Our target was a domain of human FDXACB1, ferredoxin-fold anticodon-binding domain-containing protein 1. The site lay across two helices, a neighbouring strand and the loops around them.

Here is the target sequence: LYPPCYVHDVSFWIDQKKGFDELEFHTVARAVSQDTIISIQFLSRFQHPKTQQVSLCYRLTYQTCDKALTQQQVASMQSQFRKEIQQHLYVIPR

The binder was a 129-residue nanobody, which began as: QVQLVESGGGLVQPGGSLRLSCAASGFTFSSYAMYWVRQPPGKGLEWVSGISSSGSTIYYADSVEGRFTIIRDNDKKMVYLQMTSLKTEDTAVYYCARDTYTYTYEGSVRTATWTFQYEGQGTQVTVSS

Predicted starting complex, target first:
Amino acid sequence: LYPPCYVHDVSFWIDQKKGFDELEFHTVARAVSQDTIISIQFLSRFQHPKTQQVSLCYRLTYQTCDKALTQQQVASMQSQFRKEIQQHLYVIPR
Amino acid sequence: QVQLVESGGGLVQPGGSLRLSCAASGFTFSSYAMYWVRQPPGKGLEWVSGISSSGSTIYYADSVEGRFTIIRDNDKKMVYLQMTSLKTEDTAVYYCARDTYTYTYEGSVRTATWTFQYEGQGTQVTVSS
């Protein structure tokens, strides 16, 4: 059987004045997870009709070939990733 | 062609310091995140440190945090790794690497898949009494 695969989405409001740097987003994901996040999928962009705020949603897939991942390890990486993007990319988690 | 040339390695005693350099050419250096990875004797590659294209985001592996500093100079197209408080377990060939993303598209949905690209021979760091 194949190693378990975990999928978690992350959504956040961006700072439109500073902009969103997708390359830094990918850099943060790599830094938090090393090689454990194997793909990042852009899902959607939403603009709030009243406030004009823009949110983005991405899907992260966690898997390794040579180490067993646990749900707790993945949850920890996801939690750290959400914290790190807030700090480095000036986004507000949804 | 992408070229990454590492230098600055050598033999040091535990507790010593070294500064590694990586000269980059053949691509728009300021558009890419850069990384240091290492290969200890008889082992696979380990991620060591990364720095975003602008230099505003910096990360370290837990094993080197507090001892190593990654620096980039976009004008000179250089990446450095300042290593201090070196330990015998830091012995490895050190490589400079560039992130490369492969994008696939299905309608409006895009998926990024990560690859590291490293092209140099690396630079040997040996920490031994």

Residues are numbered sequentially along each chain, without an antibody numbering scheme. Every structure, and every gain, loss or tie, was a computational estimate rather than a measurement. Each design was compared with the best one so far, which I'll call the parent.

The first swap, E119->R, just after the binder's CDR3 loop, left the prediction as poor as before. The starting nanobody had no reliable placement on the target, and reversing this charge did not supply one.

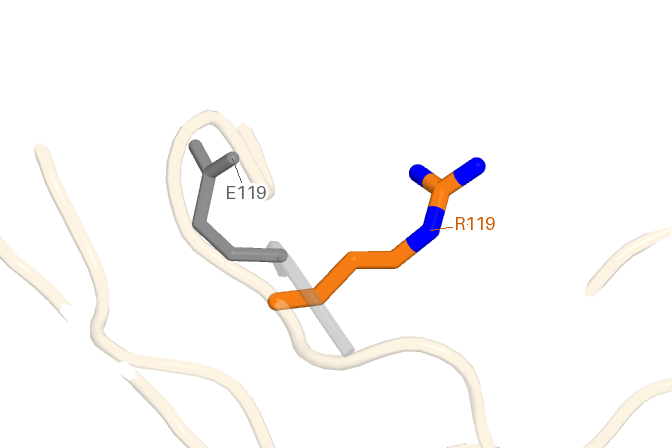
E119->R, with the old binder overlaid on the new pose and no target residue near enough to draw; close-ups show old side chains in gray, new ones in orange and target residues in blue. Each close-up shows one of several predicted models, with close polar atoms joined by dashes; the text goes by what most predictions agree on, which may be fewer bonds.

Next, S52->N + I71->S, in CDR2 and the framework, fared no better in the prediction. There was still no trustworthy interface to interpret, so the starting sequence remained the parent.

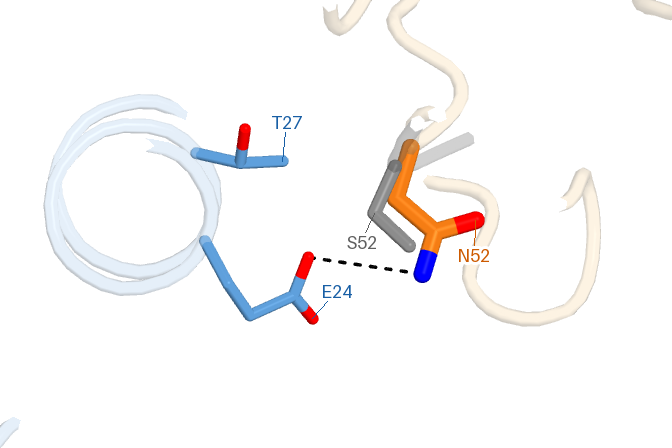
S52->N, with target residues E24 and T27.

P40->A + F116->Y was predicted to strengthen binding greatly. The nanobody now took up a definite position, with Y116 in CDR3 lying against target D35 and hydrogen bonding to it. Tyrosine keeps phenylalanine's ring and adds a hydroxyl, a natural partner for aspartate. That makes a tempting explanation, since framework A40 made no lasting contact, but removing a proline can also matter, and the swaps were never separated. Both were carried forward.

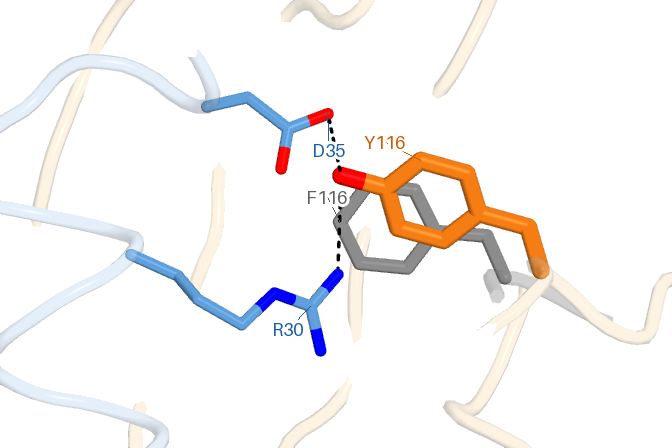
F116->Y, with target residues R30 and D35.

With S52->N + I70->V, predicted binding was essentially unchanged. Binder S52 had only grazed target E24 and T27, whereas the longer asparagine rested against E24 and formed a hydrogen bond. Binder Y59 gained another to target E84, while framework position 70 stayed out of contact. Exposed hydrogen bonds may have offered little over those with water, and the parent was kept.

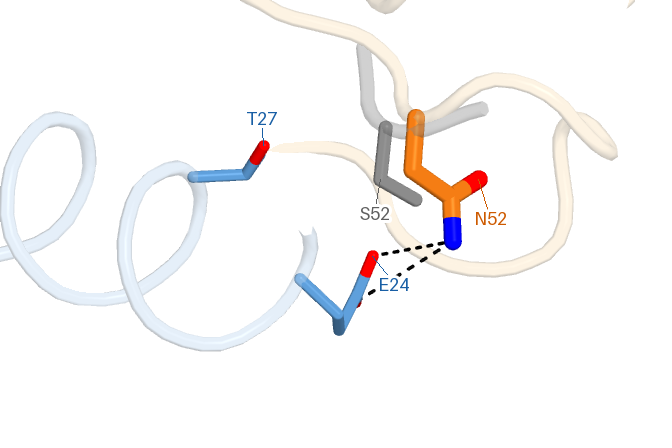
S52->N, shown beside target E24 and T27.

The single CDR2 swap S54->G also made little difference to the prediction. Neither serine nor glycine held a contact with the target, and although binder T57 now leaned on target E24, the swap was not retained.

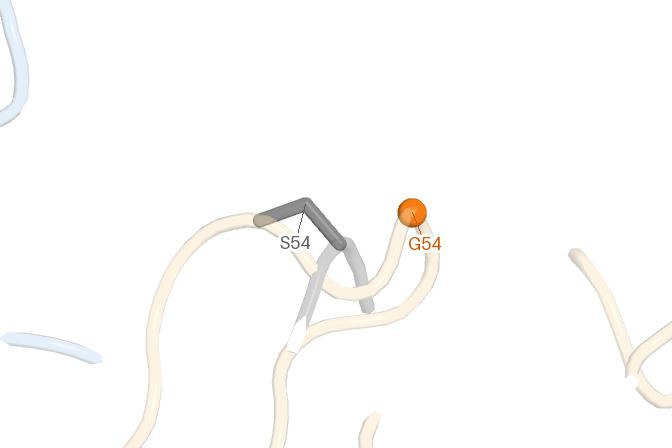
S54->G, with no target residue close enough to show.

T100->V + E119->R was expected to reduce affinity sharply. Neither original residue had engaged the target steadily, yet the nanobody lost its reliable placement. The two lay at opposite ends of CDR3, so perhaps the loop's support was disturbed, but the contacts could not tell us which swap was responsible. Both were dropped.

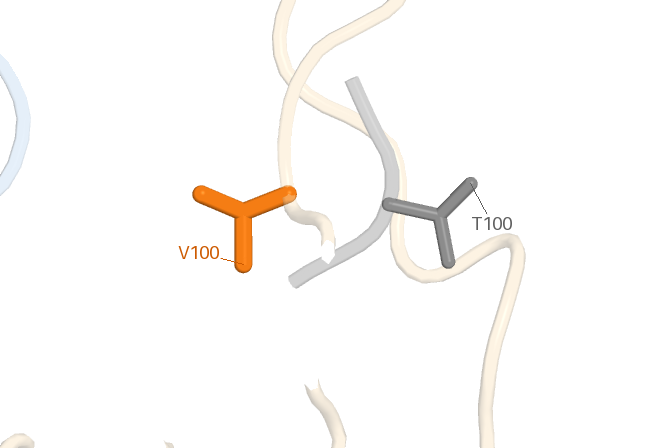
T100->V, with no target residue within drawing distance.

Then S54->G + I71->S + A112->S came out behind in the prediction. In CDR3, S112 kept alanine's backbone hydrogen bond with target I40 and added a bond to target H26. Binder positions 54 and 71 remained out of contact. Elsewhere, binder A33 met target T27 and binder Y59 engaged target E84, but two hydrogen bonds vanished: binder Y101 to target R30, and binder Y116 to target D35. Those CDR3 losses may have outweighed the gains, though no single swap could be blamed. The parent stood.

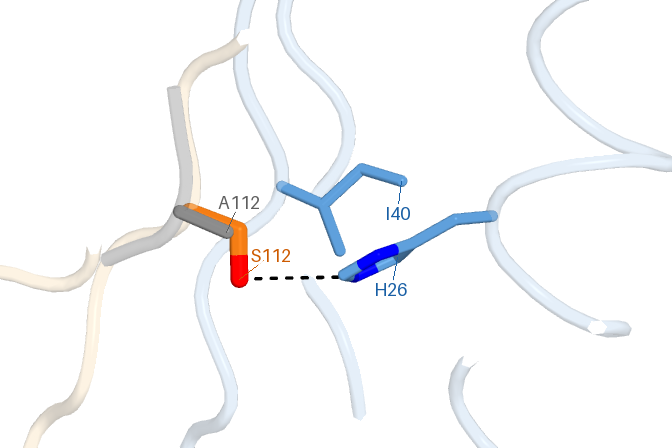
A112->S, with target residues H26 and I40.

For A61->K + T100->I, predicted binding was stronger. Binder K61 only brushed target Q34, as alanine had, and I100, like threonine, made no steady contact. What appeared was a backbone hydrogen bond between neighbouring binder D62 and target Q34, suggesting an indirect adjustment. This became the parent. Notice that position 100 accepted a hydrophobic side chain here, so losing its hydroxyl was unlikely to be the whole story in the earlier valine design.

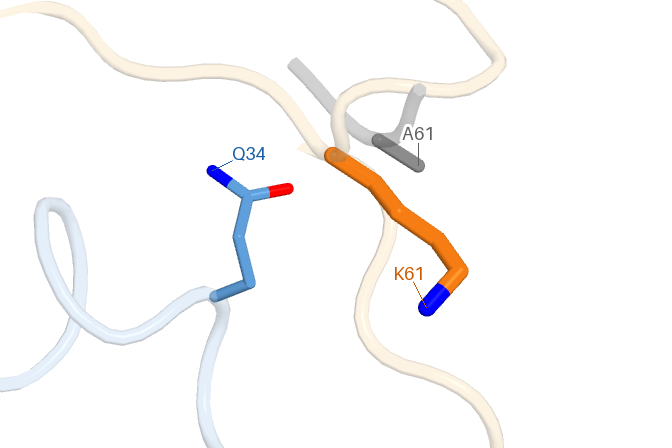
A61->K, with target residue Q34.

G42->E + G50->T came out far ahead in the prediction. Framework position 42 had no persistent contact before or after. At the start of CDR2, T50 placed a side chain where there had been none, lightly touching target T27 and A31. Meanwhile, binder T57 gained a hydrogen bond to target H88, and binder Y59 settled against target E84. Replacing a flexible glycine with a strand-favoring threonine may have steadied this face of the nanobody, although a contribution from E42 could not be excluded. Both swaps passed into the new parent.

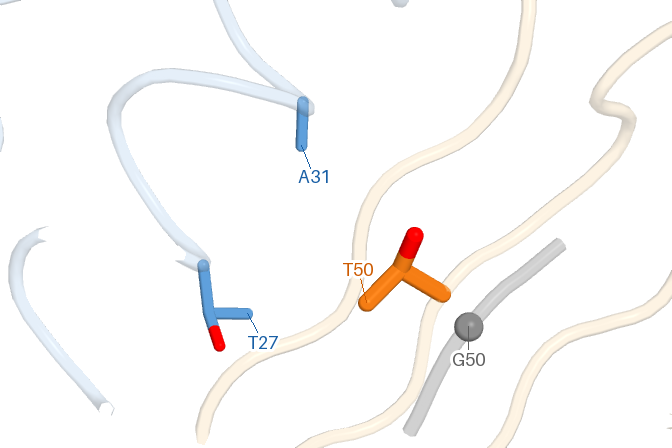
G50->T, with target residues T27 and A31.

S52->N + S53->R + M78->T was expected neither to help nor to hurt. Binder N52 again turned a glancing contact with target E24 into a hydrogen bond. Binder R53 formed salt bridges with target D21 and E24, where serine had held nothing, and framework position 78 remained uninvolved. However, binder Y35 lost its contact with target R30, and binder T57 its hydrogen bond to target E24. The changes may have cancelled out, and none was kept.

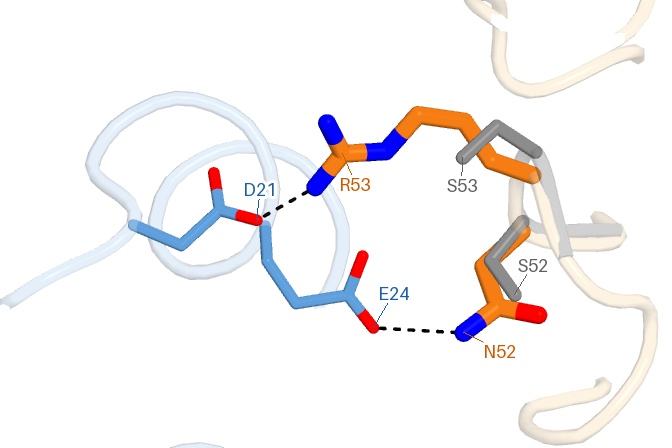
S52->N + S53->R, with target residues D21 and E24.

Y59->V, alone at the far end of CDR2, was predicted to weaken binding severely. The tyrosine had covered target V28, A31 and V32 while also touching and hydrogen bonding to E84, thereby spanning both helices. Valine reached only target A31 and Q34. Binder W47 also lost target A31, and binder T57 lost both its hydrogen bonds. New contacts from binder A33, T50 and S53 did not compensate. Hydrophobicity alone was apparently insufficient here without tyrosine's broad ring and polar tip, so Y59 stayed.

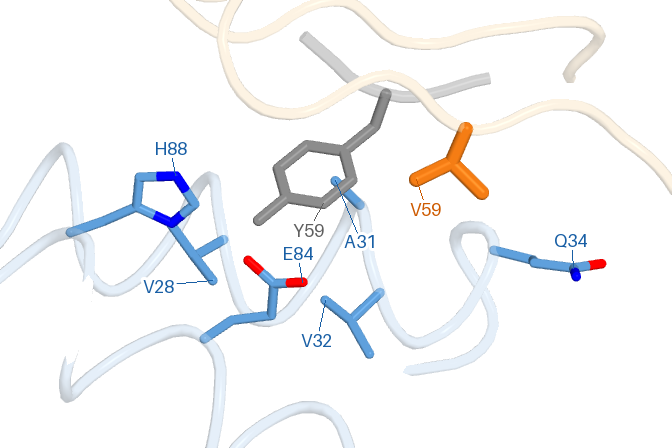
Y59->V, with target residues V28, A31, V32, Q34, E84 and H88.

The prediction for S53->R + T57->I + K61->A was about level with the parent. Binder R53 again paired with target D21 and E24. Binder I57 gave up threonine's hydrogen bonds to target E24 and H88, but still touched H88 and added V28. Restoring binder A61, which skimmed target Q34, removed a positive charge near target K67. Polar contacts seemed to have been traded for others of similar worth, and the parent was retained.

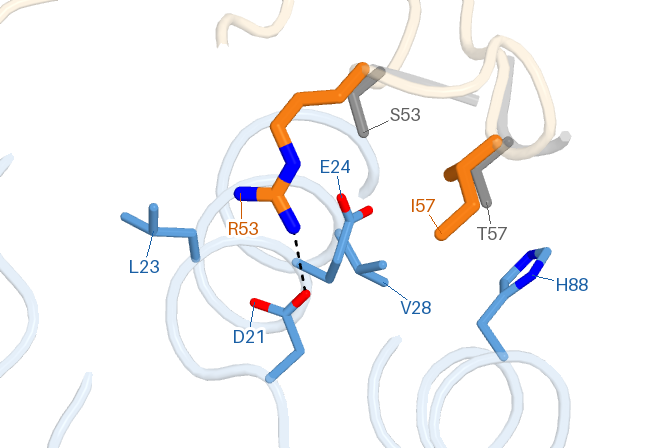
T57->I + S53->R, with target residues D21, L23, E24, V28 and H88.

S53->R + I58->T likewise left expected affinity about where it was. The arginine bridged only to target D21, and binder position 58 made no regular contact with either side chain. Binder T57 lost its hold on target E24 and H88, possibly offsetting the salt bridge. Neither swap was adopted.

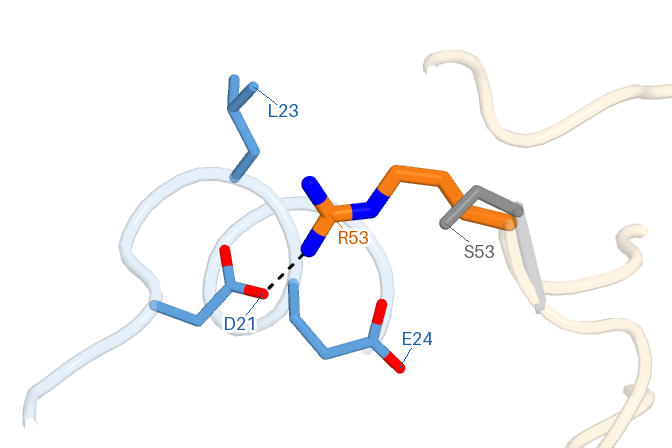
S53->R, with target residues D21, L23 and E24.

S53->R + S54->G + T57->I produced no clear change in predicted binding. Binder R53 reached both target D21 and E24, binder G54 stayed clear, and binder I57 again lay against target V28 and H88 without threonine's hydrogen bonds. No design containing R53 had pulled ahead, perhaps because its salt bridges barely repaid the cost of shedding water and ordering a long side chain.

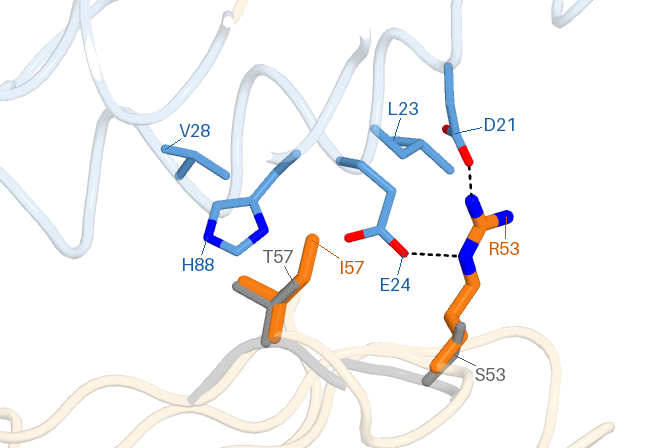
T57->I + S53->R, shown among target D21, L23, E24, V28 and H88.

The best design overall therefore carried P40->A + G42->E + G50->T + A61->K + T100->I + F116->Y. It had a confidently modelled interface and far stronger predicted binding than the start.

Its sequence was: QVQLVESGGGLVQPGGSLRLSCAASGFTFSSYAMYWVRQAPEKGLEWVSTISSSGSTIYYKDSVEGRFTIIRDNDKKMVYLQMTSLKTEDTAVYYCARDIYTYTYEGSVRTATWTYQYEGQGTQVTVSS

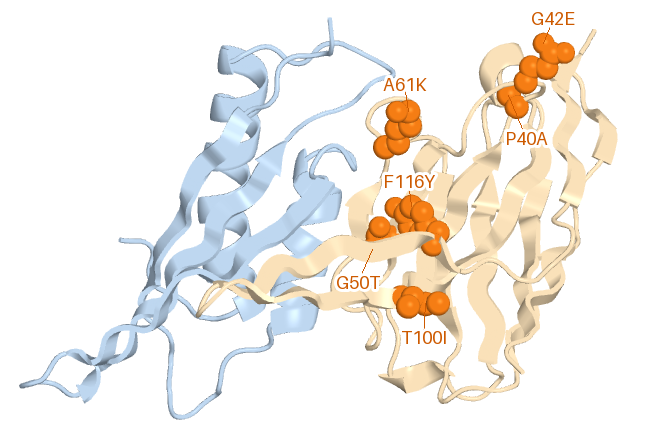
The whole final complex, with the target in pale blue, the binder in pale orange and side chains that differ from the start as orange spheres.

So what did this target want? The predictions favored a CDR3 running alongside the target's strand, with binder R110 and A112 pairing through the backbone with target F42 and I40. Aromatic side chains surrounded that pairing: binder Y101 and Y103 at target H26, binder W114 across target R30 and I37 to I40, and binder Y116 bonding to target D35. Complementary charges joined binder D99 to target R30, and binder R110 to target E22.

Across the helices, the predictions most clearly favored tyrosine at binder position 59, supported by W47 and, in combination with E42, threonine at 50. Binder Y60 and D62 held target Q34, while binder position 57 tolerated threonine or isoleucine. Extra polar contacts from binder positions 52 and 53 brought no evident benefit. What the predictions advised against was shrinking Y59 to valine, or combining swaps that loosened CDR3's hold on target R30 and D35.